Substitutions in a minibinder against a cyclophilin-like protein

Our target is a cyclophilin TM1367-like domain-containing protein.

Here is the target sequence: MKLRIKSDSLRIRVGRSELERFLREGRIEDTIHFGAAPEARLTYALEASPVEAAQTQVRYSPQEVAVVLTPGQIRQWNQKEEVGVYTQVPLAPGSALEVVVEKDFACLDRDDEDNKDTFANPHTTACQAG

And here is the starting minibinder: GAREIIRRLLAAREEYKVFPRDPEIKARLGRAYEEALDYLISEIGLSASAAWQYEDDPDHPLAQKYIRRGERLRAQARRYRRKLEALQ

The predicted pose of the binder on its target:
Amino acid sequence: MKLRIKSDSLRIRVGRSELERFLREGRIEDTIHFGAAPEARLTYALEASPVEAAQTQVRYSPQEVAVVLTPGQIRQWNQKEEVGVYTQVPLAPGSALEVVVEKDFACLDRDDEDNKDTFANPHTTACQAG
Amino acid sequence: GAREIIRRLLAAREEYKVFPRDPEIKARLGRAYEEALDYLISEIGLSASAAWQYEDDPDHPLAQKYIRRGERLRAQARRYRRKLEALQ
């Protein structure tokens, strides 16, 4: 699972097997360690809300960032033609966290290991720079 | 390519209008929608990957072009999926 953070923008990209596990188990996660101390880590996760009326949320603690999707968002995102979920979480008046959860499509300019669990992209790479 | 896929779909749709109860004509139309959907899904992936090349510059004209192309392709794919589901 890939995480990108840029200012108040949070993006998660998931591979094919990760999406299948998410749909089955309701949560996927990875952890990065910054040092030997137990608290020197960040777990980043994608979760399914059990509540149909729930809004997209980002649950934060010092060692965890979790994007929580609604059942409706998950059902729509699971359609083959859908790329991702694109939403926002209010921060302050006039400010929001951008939240993006996407399927990780194959890219020919990455090595085969990076593309091993990507969604199919059979014709040309959109990741090649001209 | 895309022209041939679209041509086969349009021909199958015209046949279906004339013989809507013929199970073989109905099956051919279903296969034509499936082929068109497979093509659209691959083009959606290409458009998404192309837009990602510019994710650090979202105002770039090419980024906006690929985003809009992807939106059009997804809208078309949703229409075709609904048509295929209604046929089944």

Nothing here is measured in a lab: the structures are computed, and each effect is called from a model's assessment of the interface.

We begin with Arg81→Leu in the binder's third helix, and this mutant is predicted to be a worse binder than the parent sequence, meaning the best design so far. The arginine rests against target Glu81 and forms a salt bridge with it. Leucine has no charge to offer, which may be why the model cannot place the mutant confidently. We keep the arginine.

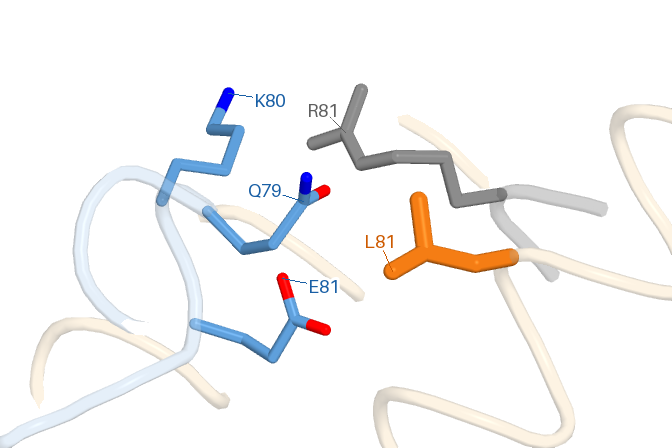
Binder Arg81→Leu beside target Gln79, Lys80 and Glu81, with the old side chain gray, the new one orange and target residues blue. These views use one predicted model apiece and draw its polar contacts as dashes; the text follows the consensus of the predictions, so the two can differ.

Pairing Glu55→Gln with Arg74→Phe raises a flag for a predicted loss of affinity. Glu55, in a binder loop, makes salt bridges to target Arg4, Arg11 and Arg13, while binder Arg74 only grazes target Glu81, Glu82 and Val83. No reliable complex emerges. Each substitution removes a charge that complements the target nearby, so either could be responsible.

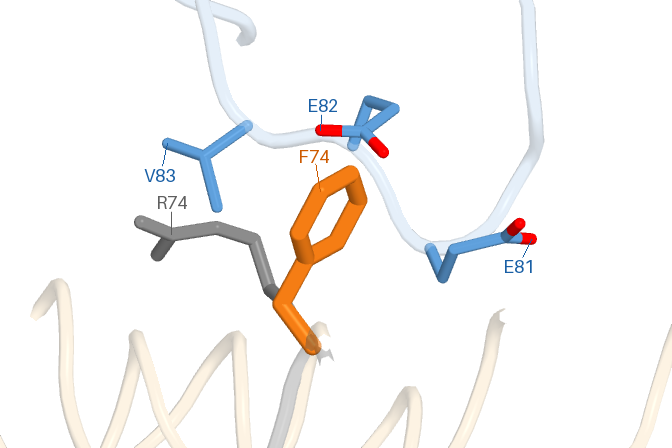
Arg74→Phe, overlaid on the parent pose, near target Glu81, Glu82 and Val83.

Given Leu37→Tyr in the second helix, the model expects greatly improved binding. Leucine has no stable contact here, but tyrosine lies against target Lys80 and hydrogen-bonds to target Glu81, presumably thanks to its longer reach and its hydroxyl. Binder Arg81 also picks up a hydrogen bond to target Gln79. This mutant becomes the parent sequence.

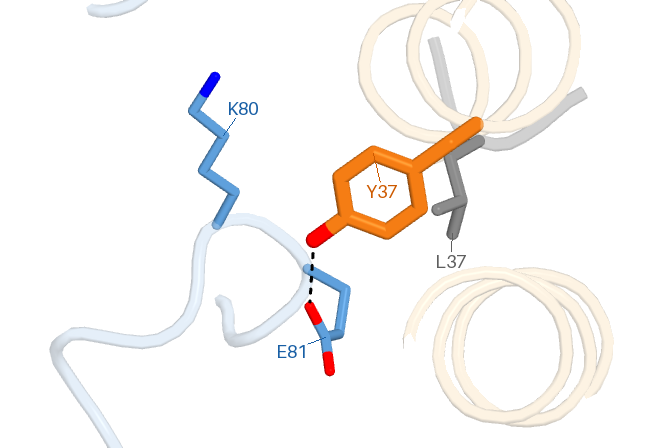
Leu37→Tyr with target Lys80 and Glu81.

The mutant with Glu55→Tyr and Arg78→Gln is predicted to bind far less strongly. In the parent sequence, Glu55 faces the target's arginine cluster, and Arg78, on the third helix, touches target Glu81 and pairs with target Glu82. Neutral replacements cannot keep those salt bridges, a plausible cause, though the mutant's placement is too uncertain to read.

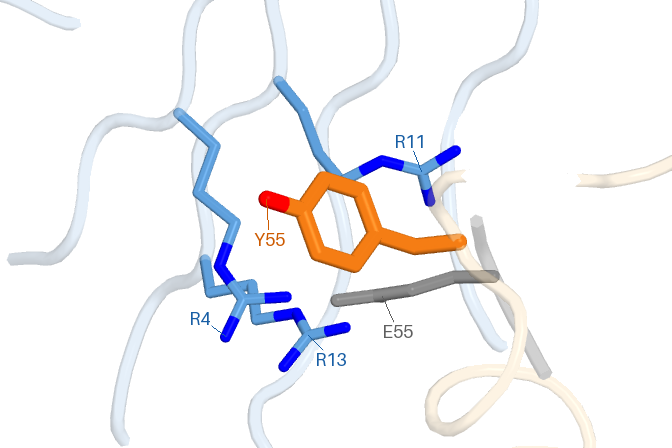
Glu55→Tyr with target Arg4, Arg11 and Arg13.

With Ile44→Phe and Ala77→Val, the modelled complex is much looser than with the parent sequence. The original residues, on the second and third helices, both sit against target Glu81. Both replacements are bulkier, so crowding is a reasonable guess, but we have no dependable pose to check it against.

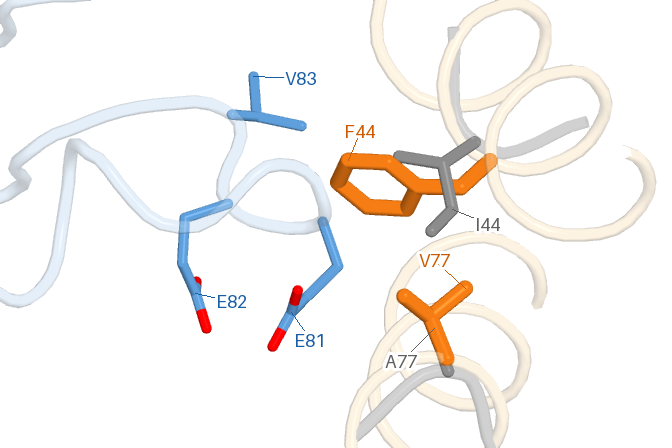
Ile44→Phe and Ala77→Val, overlaid on the parent pose, near target Glu81, Glu82 and Val83.

Once Ile44→Asp is introduced alone, the binder is predicted to become far weaker, and it finds no convincing seat on the target. We have traded a hydrophobic contact with target Glu81 for a negative charge that probably repels it. Isoleucine stays.

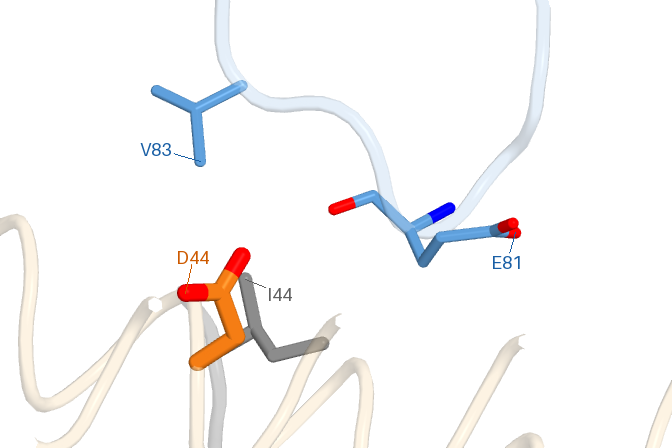
Ile44→Asp, overlaid on the parent pose, near target Glu81 and Val83.

The Arg81→His mutant is computed to be a much worse binder than the parent sequence. Arginine now supplies both the hydrogen bond to target Gln79 and the salt bridge to target Glu81. The new contacts are unresolved, but histidine is shorter and mostly neutral, so, like leucine, it probably lacks the necessary reach and charge.

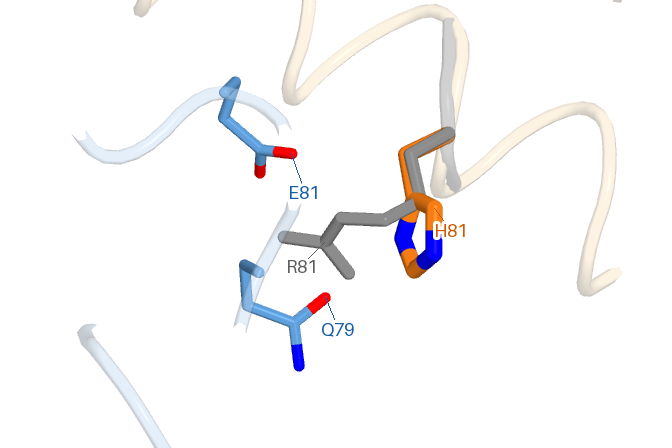
Binder Arg81→His, overlaid on the parent pose, near target Gln79 and Glu81.

For Arg78→Ile with Arg81→Glu, the flag is a large predicted loss of affinity. These arginines pair with target Glu82 and Glu81, respectively. Removing one charge and reversing the other should suit that acidic loop poorly, and the model settles on no clear arrangement.

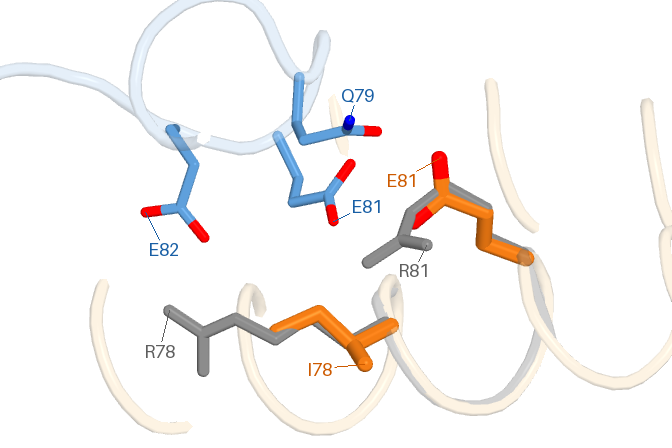
Binder Arg78→Ile and Arg81→Glu, overlaid on the parent pose, near target Gln79, Glu81 and Glu82.

Given Tyr37→Leu and Arg78→Met, the model expects sharply diminished binding and offers no trustworthy pose. The binder gives up the hydroxyl that bonds to target Glu81 and the charge that pairs with target Glu82. Undoing the tyrosine might explain the drop by itself, so we learn little about methionine. The parent sequence stands.

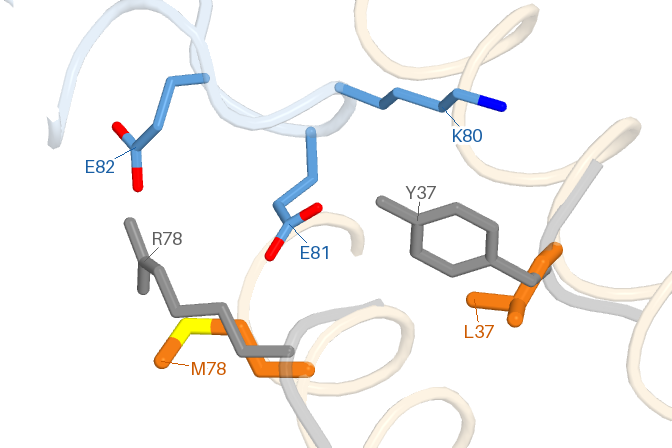
Tyr37→Leu and Arg78→Met with target Lys80, Glu81 and Glu82.

The mutant carrying Ile41→Val and Trp52→Tyr, both on the second helix, is expected to bind more strongly. Ile41 touches target Lys80 and Glu81, while valine here touches just Lys80. Trp52 lies against target Arg13, Glu102, Asp104 and Phe105, and hydrogen-bonds to Glu102. Tyrosine keeps that packing except for Asp104, and bonds instead to the backbone of target Lys103. The binder shifts, bringing its Tyr37 against target Glu81. Smaller side chains may let it settle better, though we cannot credit either alone. Both are carried forward.

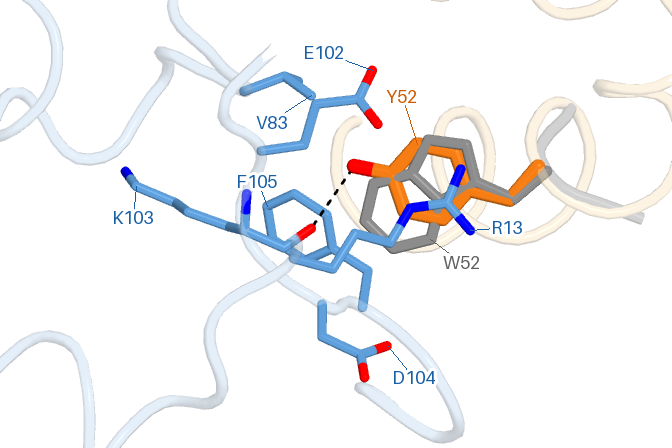
Trp52→Tyr, with the old binder overlaid on the new pose, near target Arg13, Glu102, Lys103 and Phe105.

With Gly45→Pro and Ala48→Ile, the predicted complex is looser than with the parent sequence. Proline presses on target Phe105, which glycine only brushes, and isoleucine keeps alanine's contacts with target Val83 and Phe105. But the binder moves: its Tyr52 leaves target Phe105, and its Arg74 loses its packing against target Glu81. Added bulk, or a proline straining the second helix, could be the cause.

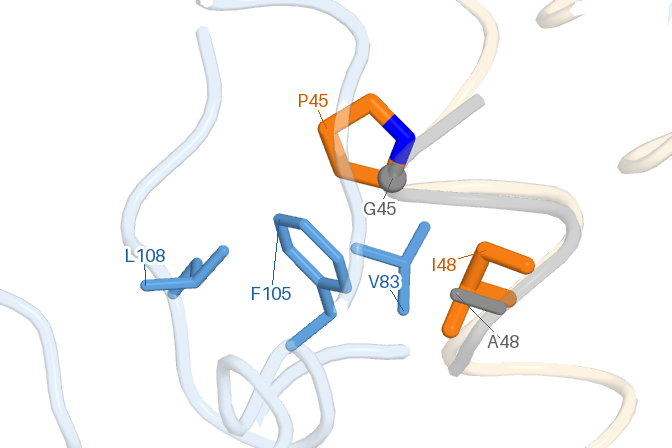
Gly45→Pro and Ala48→Ile with target Val83, Phe105 and Leu108.

Once Ile6→Arg and Glu55→Asp are introduced, the modelled binder becomes tighter. Position 6, on the first helix, makes no lasting target contact either way. Asp55 keeps the salt bridges to target Arg11 and Arg13 but loses glutamate's packing and salt bridge with target Arg4. These contacts do not explain the gain. Both substitutions join the parent sequence.

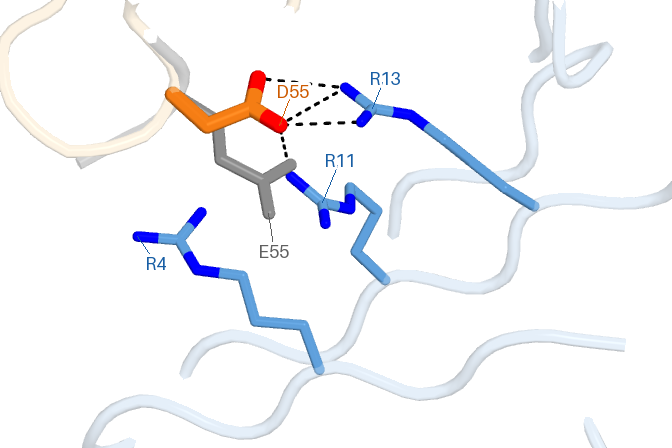
Glu55→Asp with target Arg4, Arg11 and Arg13.

Leu46→Tyr with Tyr52→Leu gives a far worse predicted binder than the parent sequence. On the second helix, Leu46 only skims target Asn121, whereas Tyr46 lies against target Pro122, His123 and Ala126. Binder Ser49, Gln53 and Asp55 gain polar contacts too. Leu52, however, scarcely reaches target Arg13 and Phe105, and loses the contact with target Glu102 and the bond to the Lys103 backbone. Losing the ring at 52 seems to outweigh everything gained.

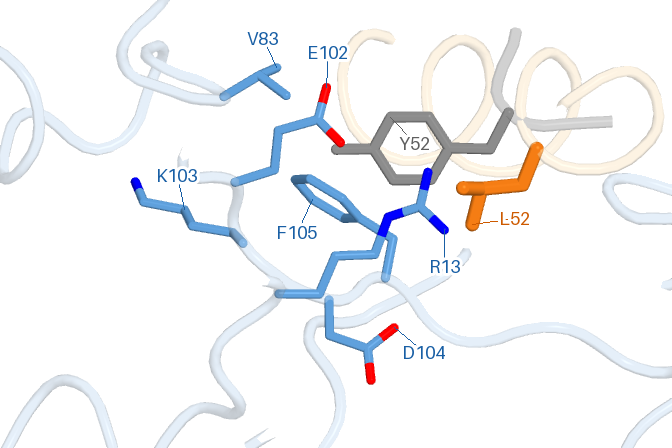
Tyr52→Leu near target Arg13, Glu102, Lys103 and Phe105.

Ser42→Ala with Leu46→Tyr is flagged as making little difference to predicted affinity. Neither residue at 42, on the second helix, holds a target contact, and Tyr46 merely trades leucine's glancing touch on target Asn121 for one on target Leu108. Neither is kept.

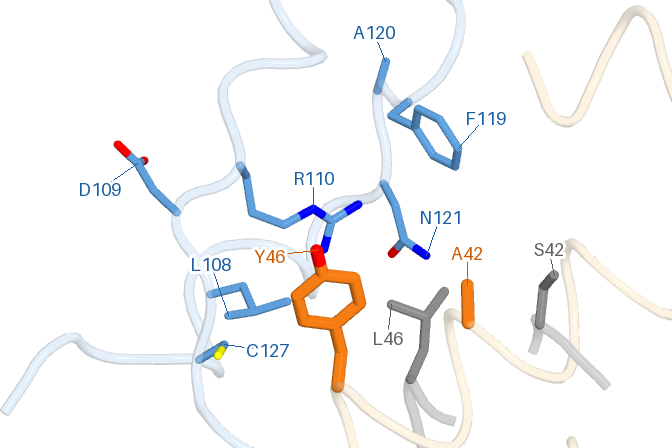
Ser42→Ala and Leu46→Tyr with target residues including Leu108, Arg110 and Asn121.

Given Leu29→Ala and Leu46→Tyr, the model expects essentially unaltered binding. The pose shifts, but position 29 on the second helix stays out of the interface, and Tyr46 only brushes target Arg110. The parent sequence stands. With Tyr46 tolerated in both pairings, Tyr52→Leu looks like the cause of the earlier loss.

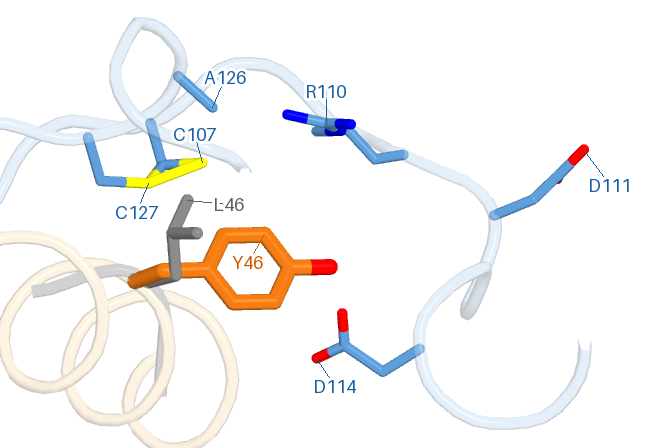
Leu46→Tyr, with the old binder overlaid on the new pose, near target Cys107, Arg110 and Ala126.

The Leu62→Lys mutant is predicted to bind about as strongly as the parent sequence. Neither side chain at this third-helix position engages the target, which probably explains the indifference. We keep leucine.

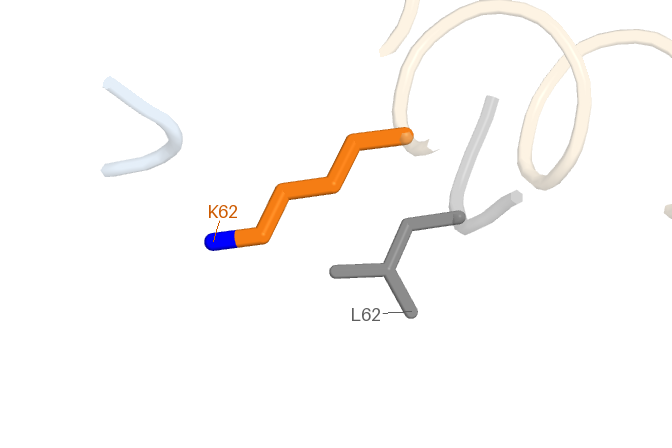
Leu62→Lys, with no target residue close enough to draw.

With Tyr37→Phe and Asp55→Glu, the computed complex is looser than with the parent sequence. Phenylalanine still rests on target Lys80 and Glu81 but has no hydroxyl for the hydrogen bond. Glu55 regains target Arg4, keeps Arg13 and loses Arg11. The binder also shifts, and its Arg81 no longer leans on target Gln79. Either substitution could contribute, and neither is kept.

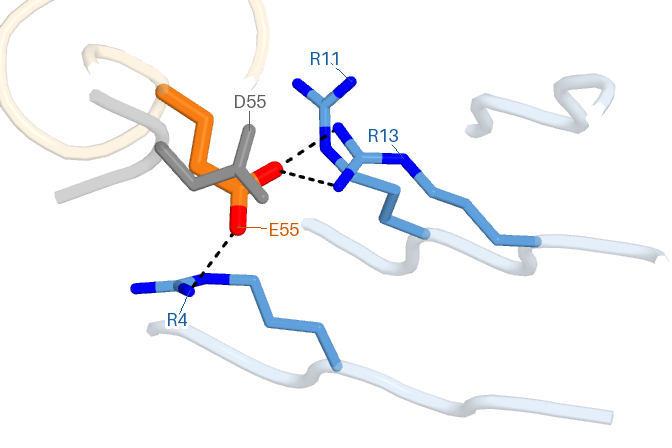
Asp55→Glu with target Arg4, Arg11 and Arg13.

The best design therefore carries Ile6→Arg, Leu37→Tyr, Ile41→Val, Trp52→Tyr and Glu55→Asp. Its interface is modelled with confidence, and it is predicted to bind far better than the starting design.

Here is its sequence: GAREIRRRLLAAREEYKVFPRDPEIKARLGRAYEEAYDYLVSEIGLSASAAYQYDDDPDHPLAQKYIRRGERLRAQARRYRRKLEALQ

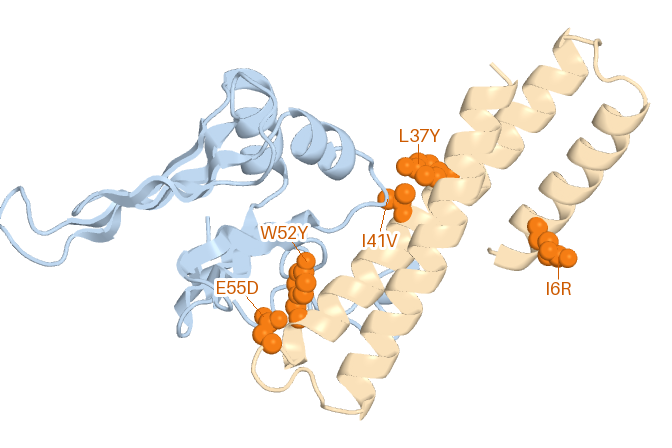
The final complex, with the target pale blue, the binder pale orange and side chains that differ from the start as orange spheres.

So what does this target want? Around its loop from Gln79 to Glu82, the predictions favor a binder with tyrosine at 37, for both packing and hydrogen bonding, and a long, positive arginine at 81. Binder Arg78 adds a salt bridge, while Val41, Ile44, Arg74 and Ala77 close around target Glu81.

Near target Phe105, they favor an aromatic hydrogen-bond donor at binder position 52, tyrosine in the best design, supported by the small Ala48 and Ser49. Facing the target's arginines, they favor acidic residues, with binder Asp55 meeting target Arg11 and Arg13, and binder Asp56 meeting target Arg4.

The predictions argue against an acid at binder position 44 and against giving up Arg81. Less certainly, since these substitutions come in pairs, they disfavor neutralizing 55 or 78, losing the ring at 52, adding bulk at 44 and 77, and combining proline at 45 with a larger residue at 48.